# A minibinder on the helix and sheet edge of a Roadblock domain

The binder covered a helical face and the adjoining β-sheet edge of its target, a Roadblock/LAMTOR2 domain-containing protein from Chloroherpeton thalassium. All structures and outcomes here were computed, and none was tested experimentally.

Target sequence: MLKNFSEAIALLDAHPSVTGVLLLDTEGLILGSSLSNQERSELLAPTYLSLMIDIYKHMNALDEIANQVCLVQSKQLVLIQPIYDIILVVYTEKKELDELQSKIKAAVSILKAIAQPEF

Starting binder: NEIRSIKDPDDPLFIKIADSVLKYQKKIDGTEEDAYVSEIILYRDDDGELILLVRIEYEPEEEQ

Co-folded model of the target and the binder:
Amino acid sequence: MLKNFSEAIALLDAHPSVTGVLLLDTEGLILGSSLSNQERSELLAPTYLSLMIDIYKHMNALDEIANQVCLVQSKQLVLIQPIYDIILVVYTEKKELDELQSKIKAAVSILKAIAQPEF
Amino acid sequence: NEIRSIKDPDDPLFIKIADSVLKYQKKIDGTEEDAYVSEIILYRDDDGELILLVRIEYEPEEEQ
């Protein structure tokens, strides 16, 4: 099963615009990462969880919940996408976003297959 | 594609989302620069995915 998380991370990390990938669970624990700084990743994981909880609390009042949150920063984008009980965080340059979103959807499909309950 | 921009800074939704983002932004960015949210866009892409885009701008440090 760990191999499938690595497959999704590798798919995204191979994209030239992607500078980092982080997967975390709903408790803020890291499921996988392409980031070299483990201490910073461990500090940021609960921060991303808290941010998404806060944002979704406000959006729940609209009866619409965003599938993805995109933070546009000065030099990069941070794309945050919850997938069942997994949270995918992608760091990327501010270029070729349409093509990158296509790659993100492919990675999401892999992650859904891992996380989706069987019926 | 549906594009919806929340540009009124007195809109409670703008205030709440901006406050949530700015609460964590220095940790996420690793910068001491002050930031503000300049734009919030809620839009649906070609596949029907709803995307919340939050644009963060940074103010230069004041001359001391």
């Amino acid at each position: 099963m760990l191999k499938n998380f690595s497959e999704a991370i590798a798919l995204l990390d191979a994209h030239p615009s992607v500078t980092g990938v982080l997967l975390l669970d709903t408790e803020g624990l890291i499921l996988g990462s392409s980031l070299s700084n483990q201490e910073r990743s461990e500090l940021l994981a609960p921060t991303y969880l808290s941010l998404m909880i806060d944002i979704y609390k406000h959006m729940n009042a609209l009866d619409e919940i965003a599938n993805q949150v995109c933070l546009v920063q000065s030099k990069q984008l941070v794309l945050i996408q919850p997938i069942y009980d997994i949270i995918l965080v992608v760091y990327t340059e501010k270029k070729e976003l349409d093509e990158l979103q296509s790659k993100i959807k492919a990675a999401v499909s892999i992650l859904k297959a891992i996380a989706q309950p069987e019926f | 594609n549906e594009i919806r921009s929340i540009k009124d800074p007195d809109d409670p939704l703008f205030i709440k989302i901006a406050d949530s983002v700015l609460k964590y932004q220095k940790k996420i960015d690793g910068t001491e620069e002050d930031a503000y949210v300049s734009e919030i866009i809620l839009y649906r892409d070609d596949d029907g995915e709803l995307i919340l885009l939050v644009r963060i701008e940074y103010e230069p440090e004041e001359e001391q």

The binder's first helix lay along target residues 40–62, and its third strand paired with target residues 67–72. Below, residues belong to the binder unless assigned to the target. Each mutant was built on and compared with the current lead, initially the starting binder, and its edits were kept only if it took the lead.

## The helix and its surroundings

The first mutant was K16A+I17L+L42F. K16 had rested on target H58, I17 had grazed it, and L42 had met target M59. Predicted affinity hardly moved. L17 reached target I55, H58 and M59, but L52 lost target M59, so gains and losses may have cancelled.

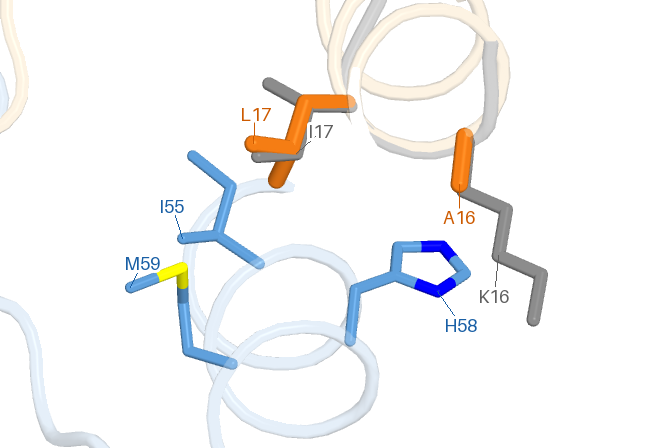
I17L and K16A near target I55, H58 and M59, with old side chains gray, new ones orange and target residues blue. Here and below, any dashes link polar atoms that lie close in one sampled model; some don't hold up in repeat predictions, and the text doesn't count them.

V21W+Y24K+D45Y replaced residues touching target L71 (V21), target T47, S50, L51 and D54 (Y24), and target K105 (D45). Predicted affinity fell sharply. W21 spread across target T47, Y48, L51 and L71, while L13, K16 and S20 lost contacts, suggesting that its bulk displaced the helix.

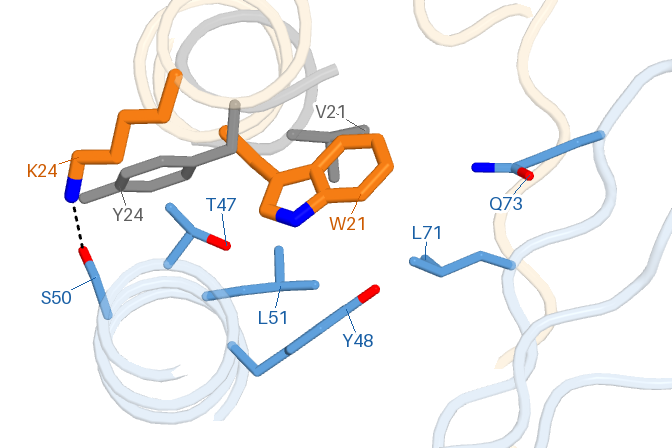
V21W and Y24K near target T47, Y48, L51 and L71, with the old binder laid onto the new pose.

K23E+K27E reversed two charges: K23 had formed a salt bridge with target D54, and K27 had touched target R40 and T47. The pair was predicted to be tolerated. E23 faced a like charge, perhaps offset by a hydrogen bond from E27 to target T47.

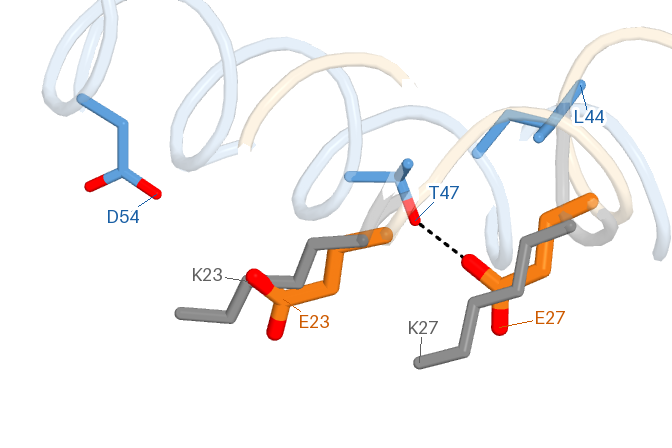
K27E and K23E beside target L44, T47 and D54.

In D29F+G30N+E33R, D29 had only brushed target R40 and Q73, G30 had brushed target R40, and E33 had no lasting contact. This mutant was superior by the score and became the lead. F29 lay against target L71, Q73, Q76 and V78, and N30 against target R40. Covering this partly nonpolar patch with a ring plausibly helped, although the edit was not isolated.

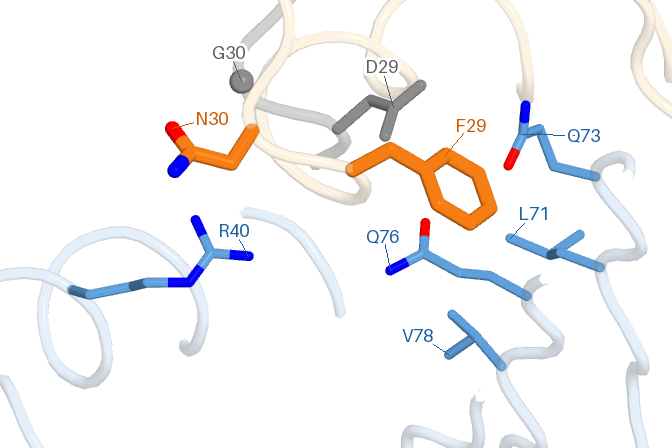
D29F and G30N among target R40, L71, Q73, Q76 and V78.

## The paired strand and the helix end

E49N+L53I+I56V altered residues that touched target N67 (E49) and V72 (L53), or shared backbone hydrogen bonds with target V72 (I56). The combination was predicted to improve binding and was carried forward. Local contacts changed little and offered no clear explanation, though β-branched isoleucine generally suits a strand.

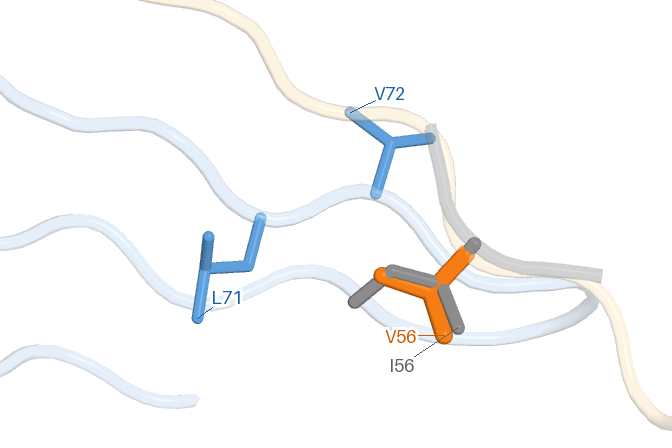
I56V beside target L71 and V72.

Y24A+L50E+V56G followed. Y24 had covered target T47, S50 and L51, L50 had leaned on target E64, and V56 had paired with target V72. The result was computed to be strongly unfavorable. A24 retained only target L51. The backbone pairing survived, but E50 probably suited the acidic target E64 poorly, and glycine may have loosened the strand.

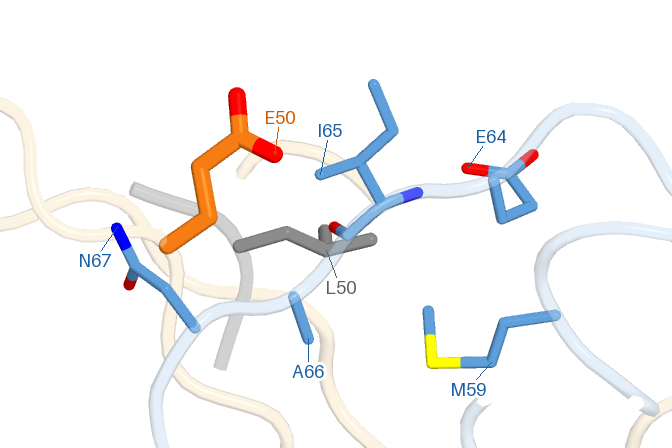
L50E near target M59, E64, A66 and N67.

F29N+L42Y+V54L changed the side chains against target Q73, Q76 and V78 (F29), M59 (L42) and L71 (V54). It was far inferior by the score. N29 only skimmed the patch, Y42 made no lasting contact, and L54 kept valine's contacts. Lost nonpolar packing was a likely cause.

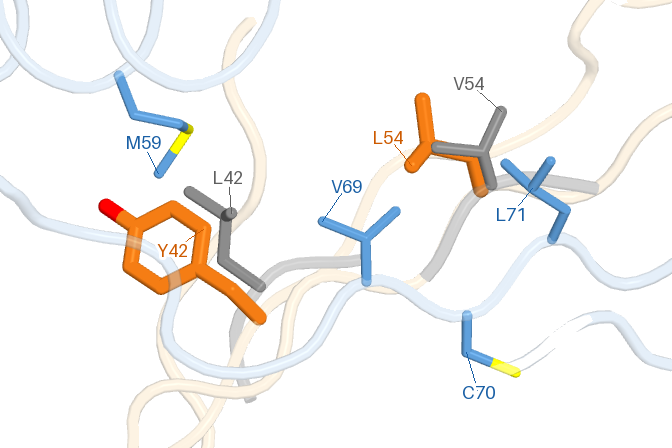
V54L and L42Y near target M59, V69, C70 and L71.

S20A+F29D+N49E restored two starting residues, replacing F29 on its patch and N49 at target N67, and removed S20's hydrogen bond to target H58. Predicted affinity fell. E49 hydrogen-bonded to target N67, but D29 held only target Q73 and A20 made glancing contacts, probably weakening the helix's hold.

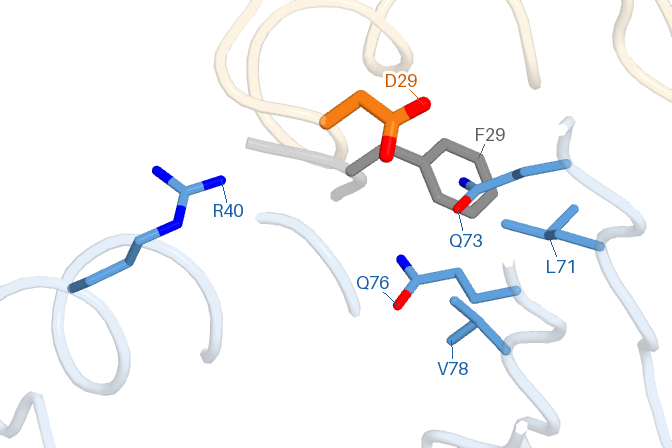
F29D beside target L71, Q73, Q76 and V78.

In K16M+I28K+V54G, K16 had touched target H58, I28 target Y48 and L71, and V54 target L71. The set was predicted to be severely damaging. M16 kept its contacts, but K28 turned to target L44 and Q73, and G54 kept only backbone bonds. Stripping two nonpolar partners from target L71 probably mattered.

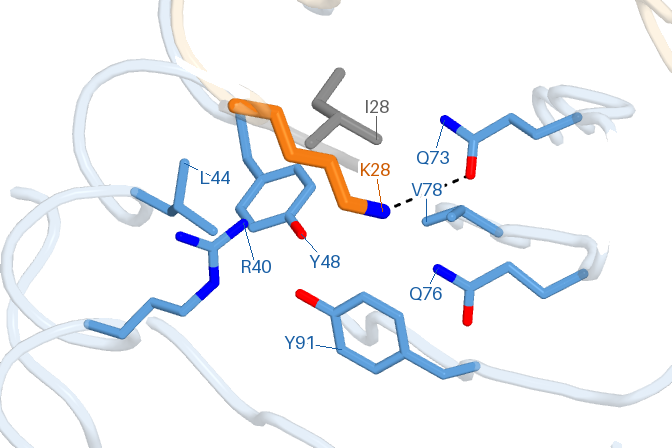
I28K among target L44, Y48, Q73 and Y91.

F29H+L50A+R55W replaced F29 on its patch, L50 against target E64, and R55 near the like-charged target K94. It was predicted to impair binding greatly. W55 gained target V72, but H29 met only target Q73 and A50 lost target E64. Relieving the repulsion apparently could not repay the lost packing.

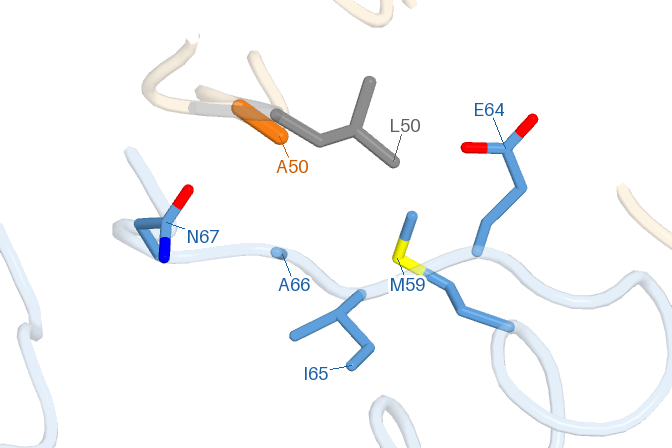
L50A near target M59, E64, A66 and N67.

## The helix face and the strand beside it

K16Y+Y24E+L52V involved contacts with target H58 (K16), T47, S50 and L51 (Y24), and I55 and V69 (L52). Predicted affinity stayed level. Y16 remained on target H58, V52 touched target I55 and M59, and E24 kept only target T47. The ring at 24 therefore seemed dispensable here.

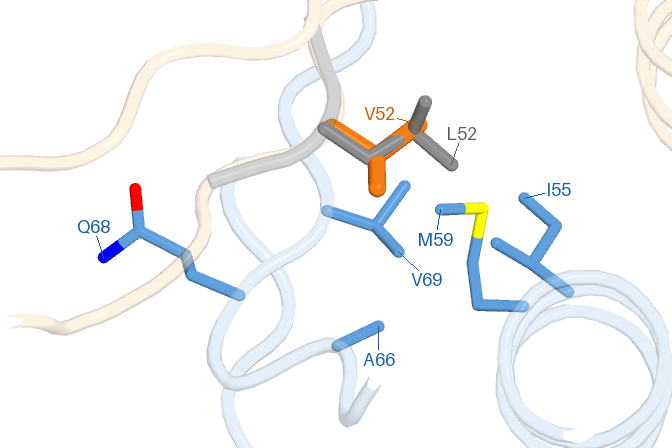
L52V near target I55, M59 and V69.

Y24F+I28P+F29I altered Y24 at target T47, S50 and L51, I28 at target Y48 and L71, and F29 on its patch. The computed effect was unfavorable. F24 reached target Y48 and L71, but P28 lost contact and I29 shifted to target L43 and L44. Proline probably distorted the helix end.

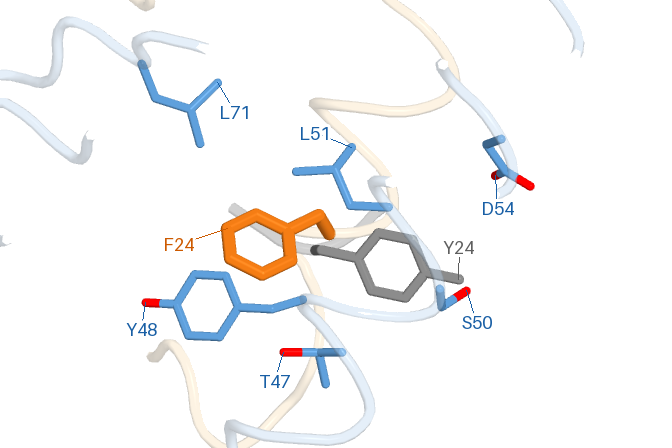
Y24F near target T47, Y48, L51 and L71.

Before L13K+F29M+Y58F, L13 had touched target H58 and L62, F29 had covered its patch, and Y58 had hydrogen-bonded to target Q73. The mutant was inferior by the score. K13 kept only target L62, F58 lost the hydrogen bond, and M29 reached only target Q73, hinting that a flexible nonpolar chain could not replace the ring.

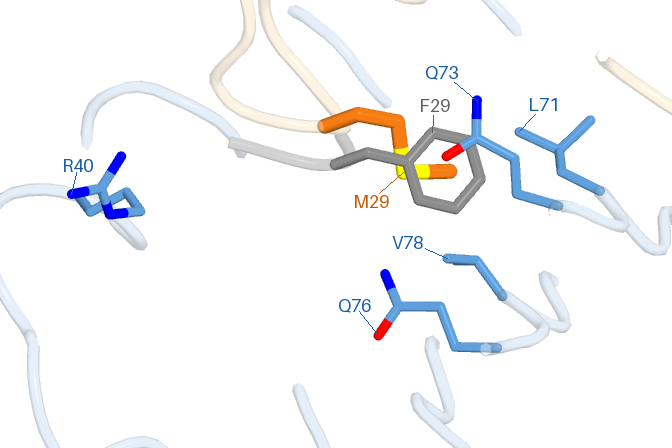
F29M beside target Q73, Q76 and V78.

S20N+N49H+L50F changed residues contacting target D54 and H58 (S20), N67 (N49) and E64 (L50). This was predicted to impair binding. H49 stayed on target N67 and F50 moved to target I65. N20, L13, K16 and I17 all lost contacts with target H58, so the helix may have shifted.

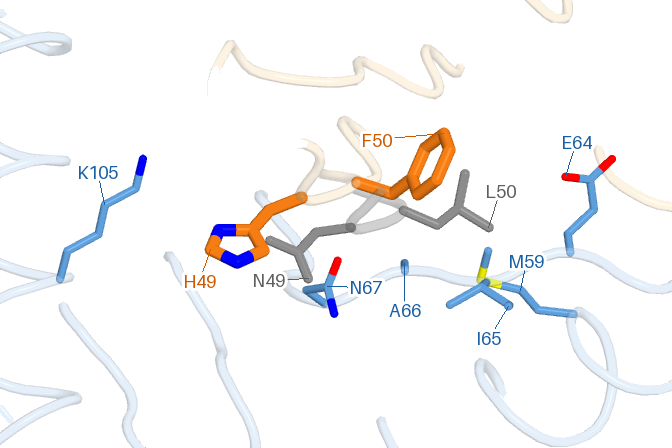
L50F and N49H near target E64, I65 and N67.

In I15K+K16A, I15 had no persistent partner, while K16 touched target H58 and made a hydrogen bond to it involving the backbone. Predicted affinity rose, and this became the current lead. A16 still touched target H58 and no contacts were gained. The benefit may have been internal, since alanine favors helices and lysine suits exposed positions.

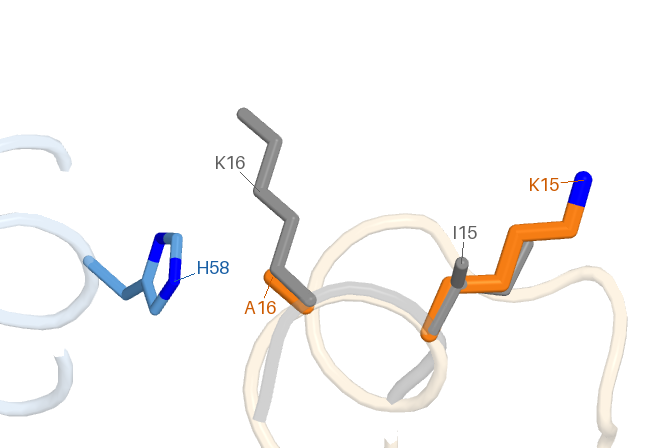
K16A and I15K near target H58.

## The sheet edge and the loops

K27P+F29D+V56I replaced K27 at target R40, L43 and T47, F29 on its patch, and V56 at target V72 and Q73. The edits were predicted to be damaging. P27 kept only a backbone bond to target R40, D29 only target Q73, and I56 only target V72. Reduced packing at the helix end probably contributed.

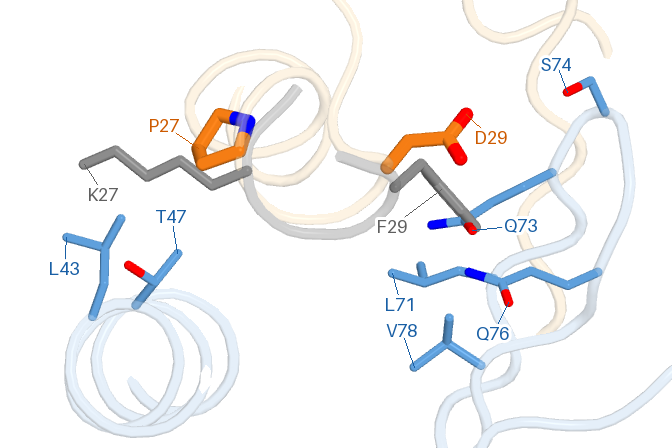
F29D and K27P near target L43, T47, Q73 and V78.

With I28M+V56T+Y58M, the old residues had met target Y48 and L71 (I28), V72 and Q73 (V56), and Q73 (Y58). The score was essentially unchanged. M28 kept its partners and added target L51, while T56 hydrogen-bonded to target Q73 and M58 merely touched it. Preserving nonpolar character at 28 and β-branching at 56 likely sufficed.

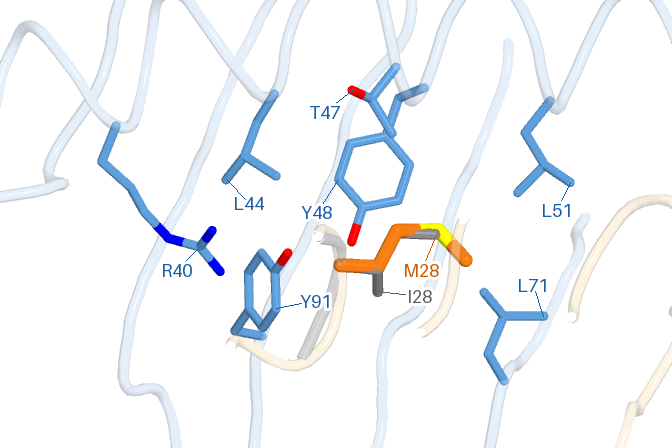
I28M among target Y48, L51 and L71.

F29N+L50K+L52Y changed F29 on its patch, L50 at target E64, and L52 at target I55 and V69. Predicted affinity dropped. N29 only hydrogen-bonded to target Q73, K50 formed no salt bridge with target E64, and Y52 moved to target M59 and A66. Polar groups apparently made poor substitutes for the lost packing.

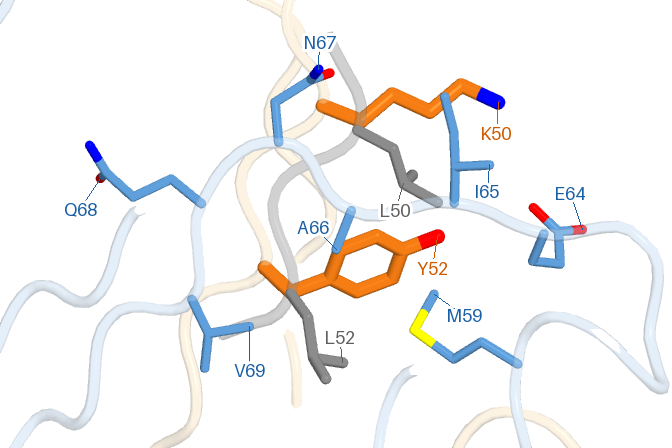
L52Y and L50K near target I55's neighbors M59, E64, A66 and V69.

D10N+E32D altered two loop residues without lasting target contacts. It was computed to be neutral. Neither new residue engaged the target, which probably explained the indifference.

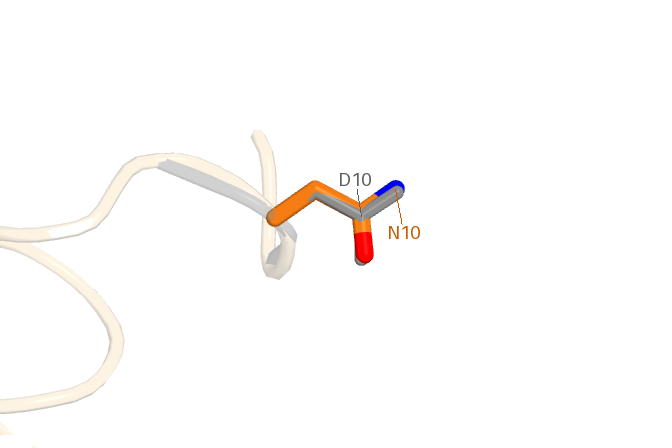
D10N, with no target residue close enough to be drawn.

## The whole interface

The best design carried I15K+K16A+D29F+G30N+E33R+E49N+L53I+I56V. It was far superior to the start by the score, and its interface was predicted with confidence.

Final binder: NEIRSIKDPDDPLFKAIADSVLKYQKKIFNTERDAYVSEIILYRDDDGNLILIVRVEYEPEEEQ

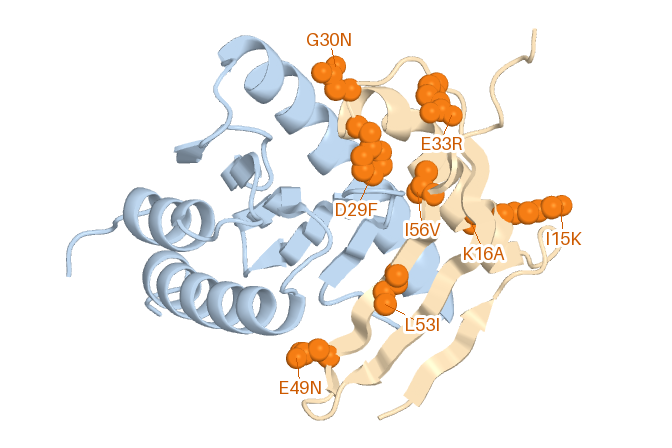
The final complex, with the target pale blue, the binder pale orange and side chains that differ from the start as orange spheres.

Because edits always came in groups, preferences at single positions remained inferences. The predictions favored phenylalanine at 29, over target Q73, Q76 and V78, and isoleucine or methionine at 28, against target Y48 and L71. Every mutant that replaced F29 fared worse. The helix also did best with valine at 21, near target L71, and serine at 20, hydrogen-bonded to target H58.

Along target N67–V72, the predictions favored an intact backbone pairing, with leucine at 50, leucine or valine at 52, valine at 54, and valine or threonine at 56. Positions 16, 23 and 24 were more forgiving, and the salt bridge to target D54 appeared optional. The changes to avoid, by these predictions, were glycine in the paired strand, proline near the helix end, a large ring at 21, and charged or small polar side chains at 28, 29 and 50.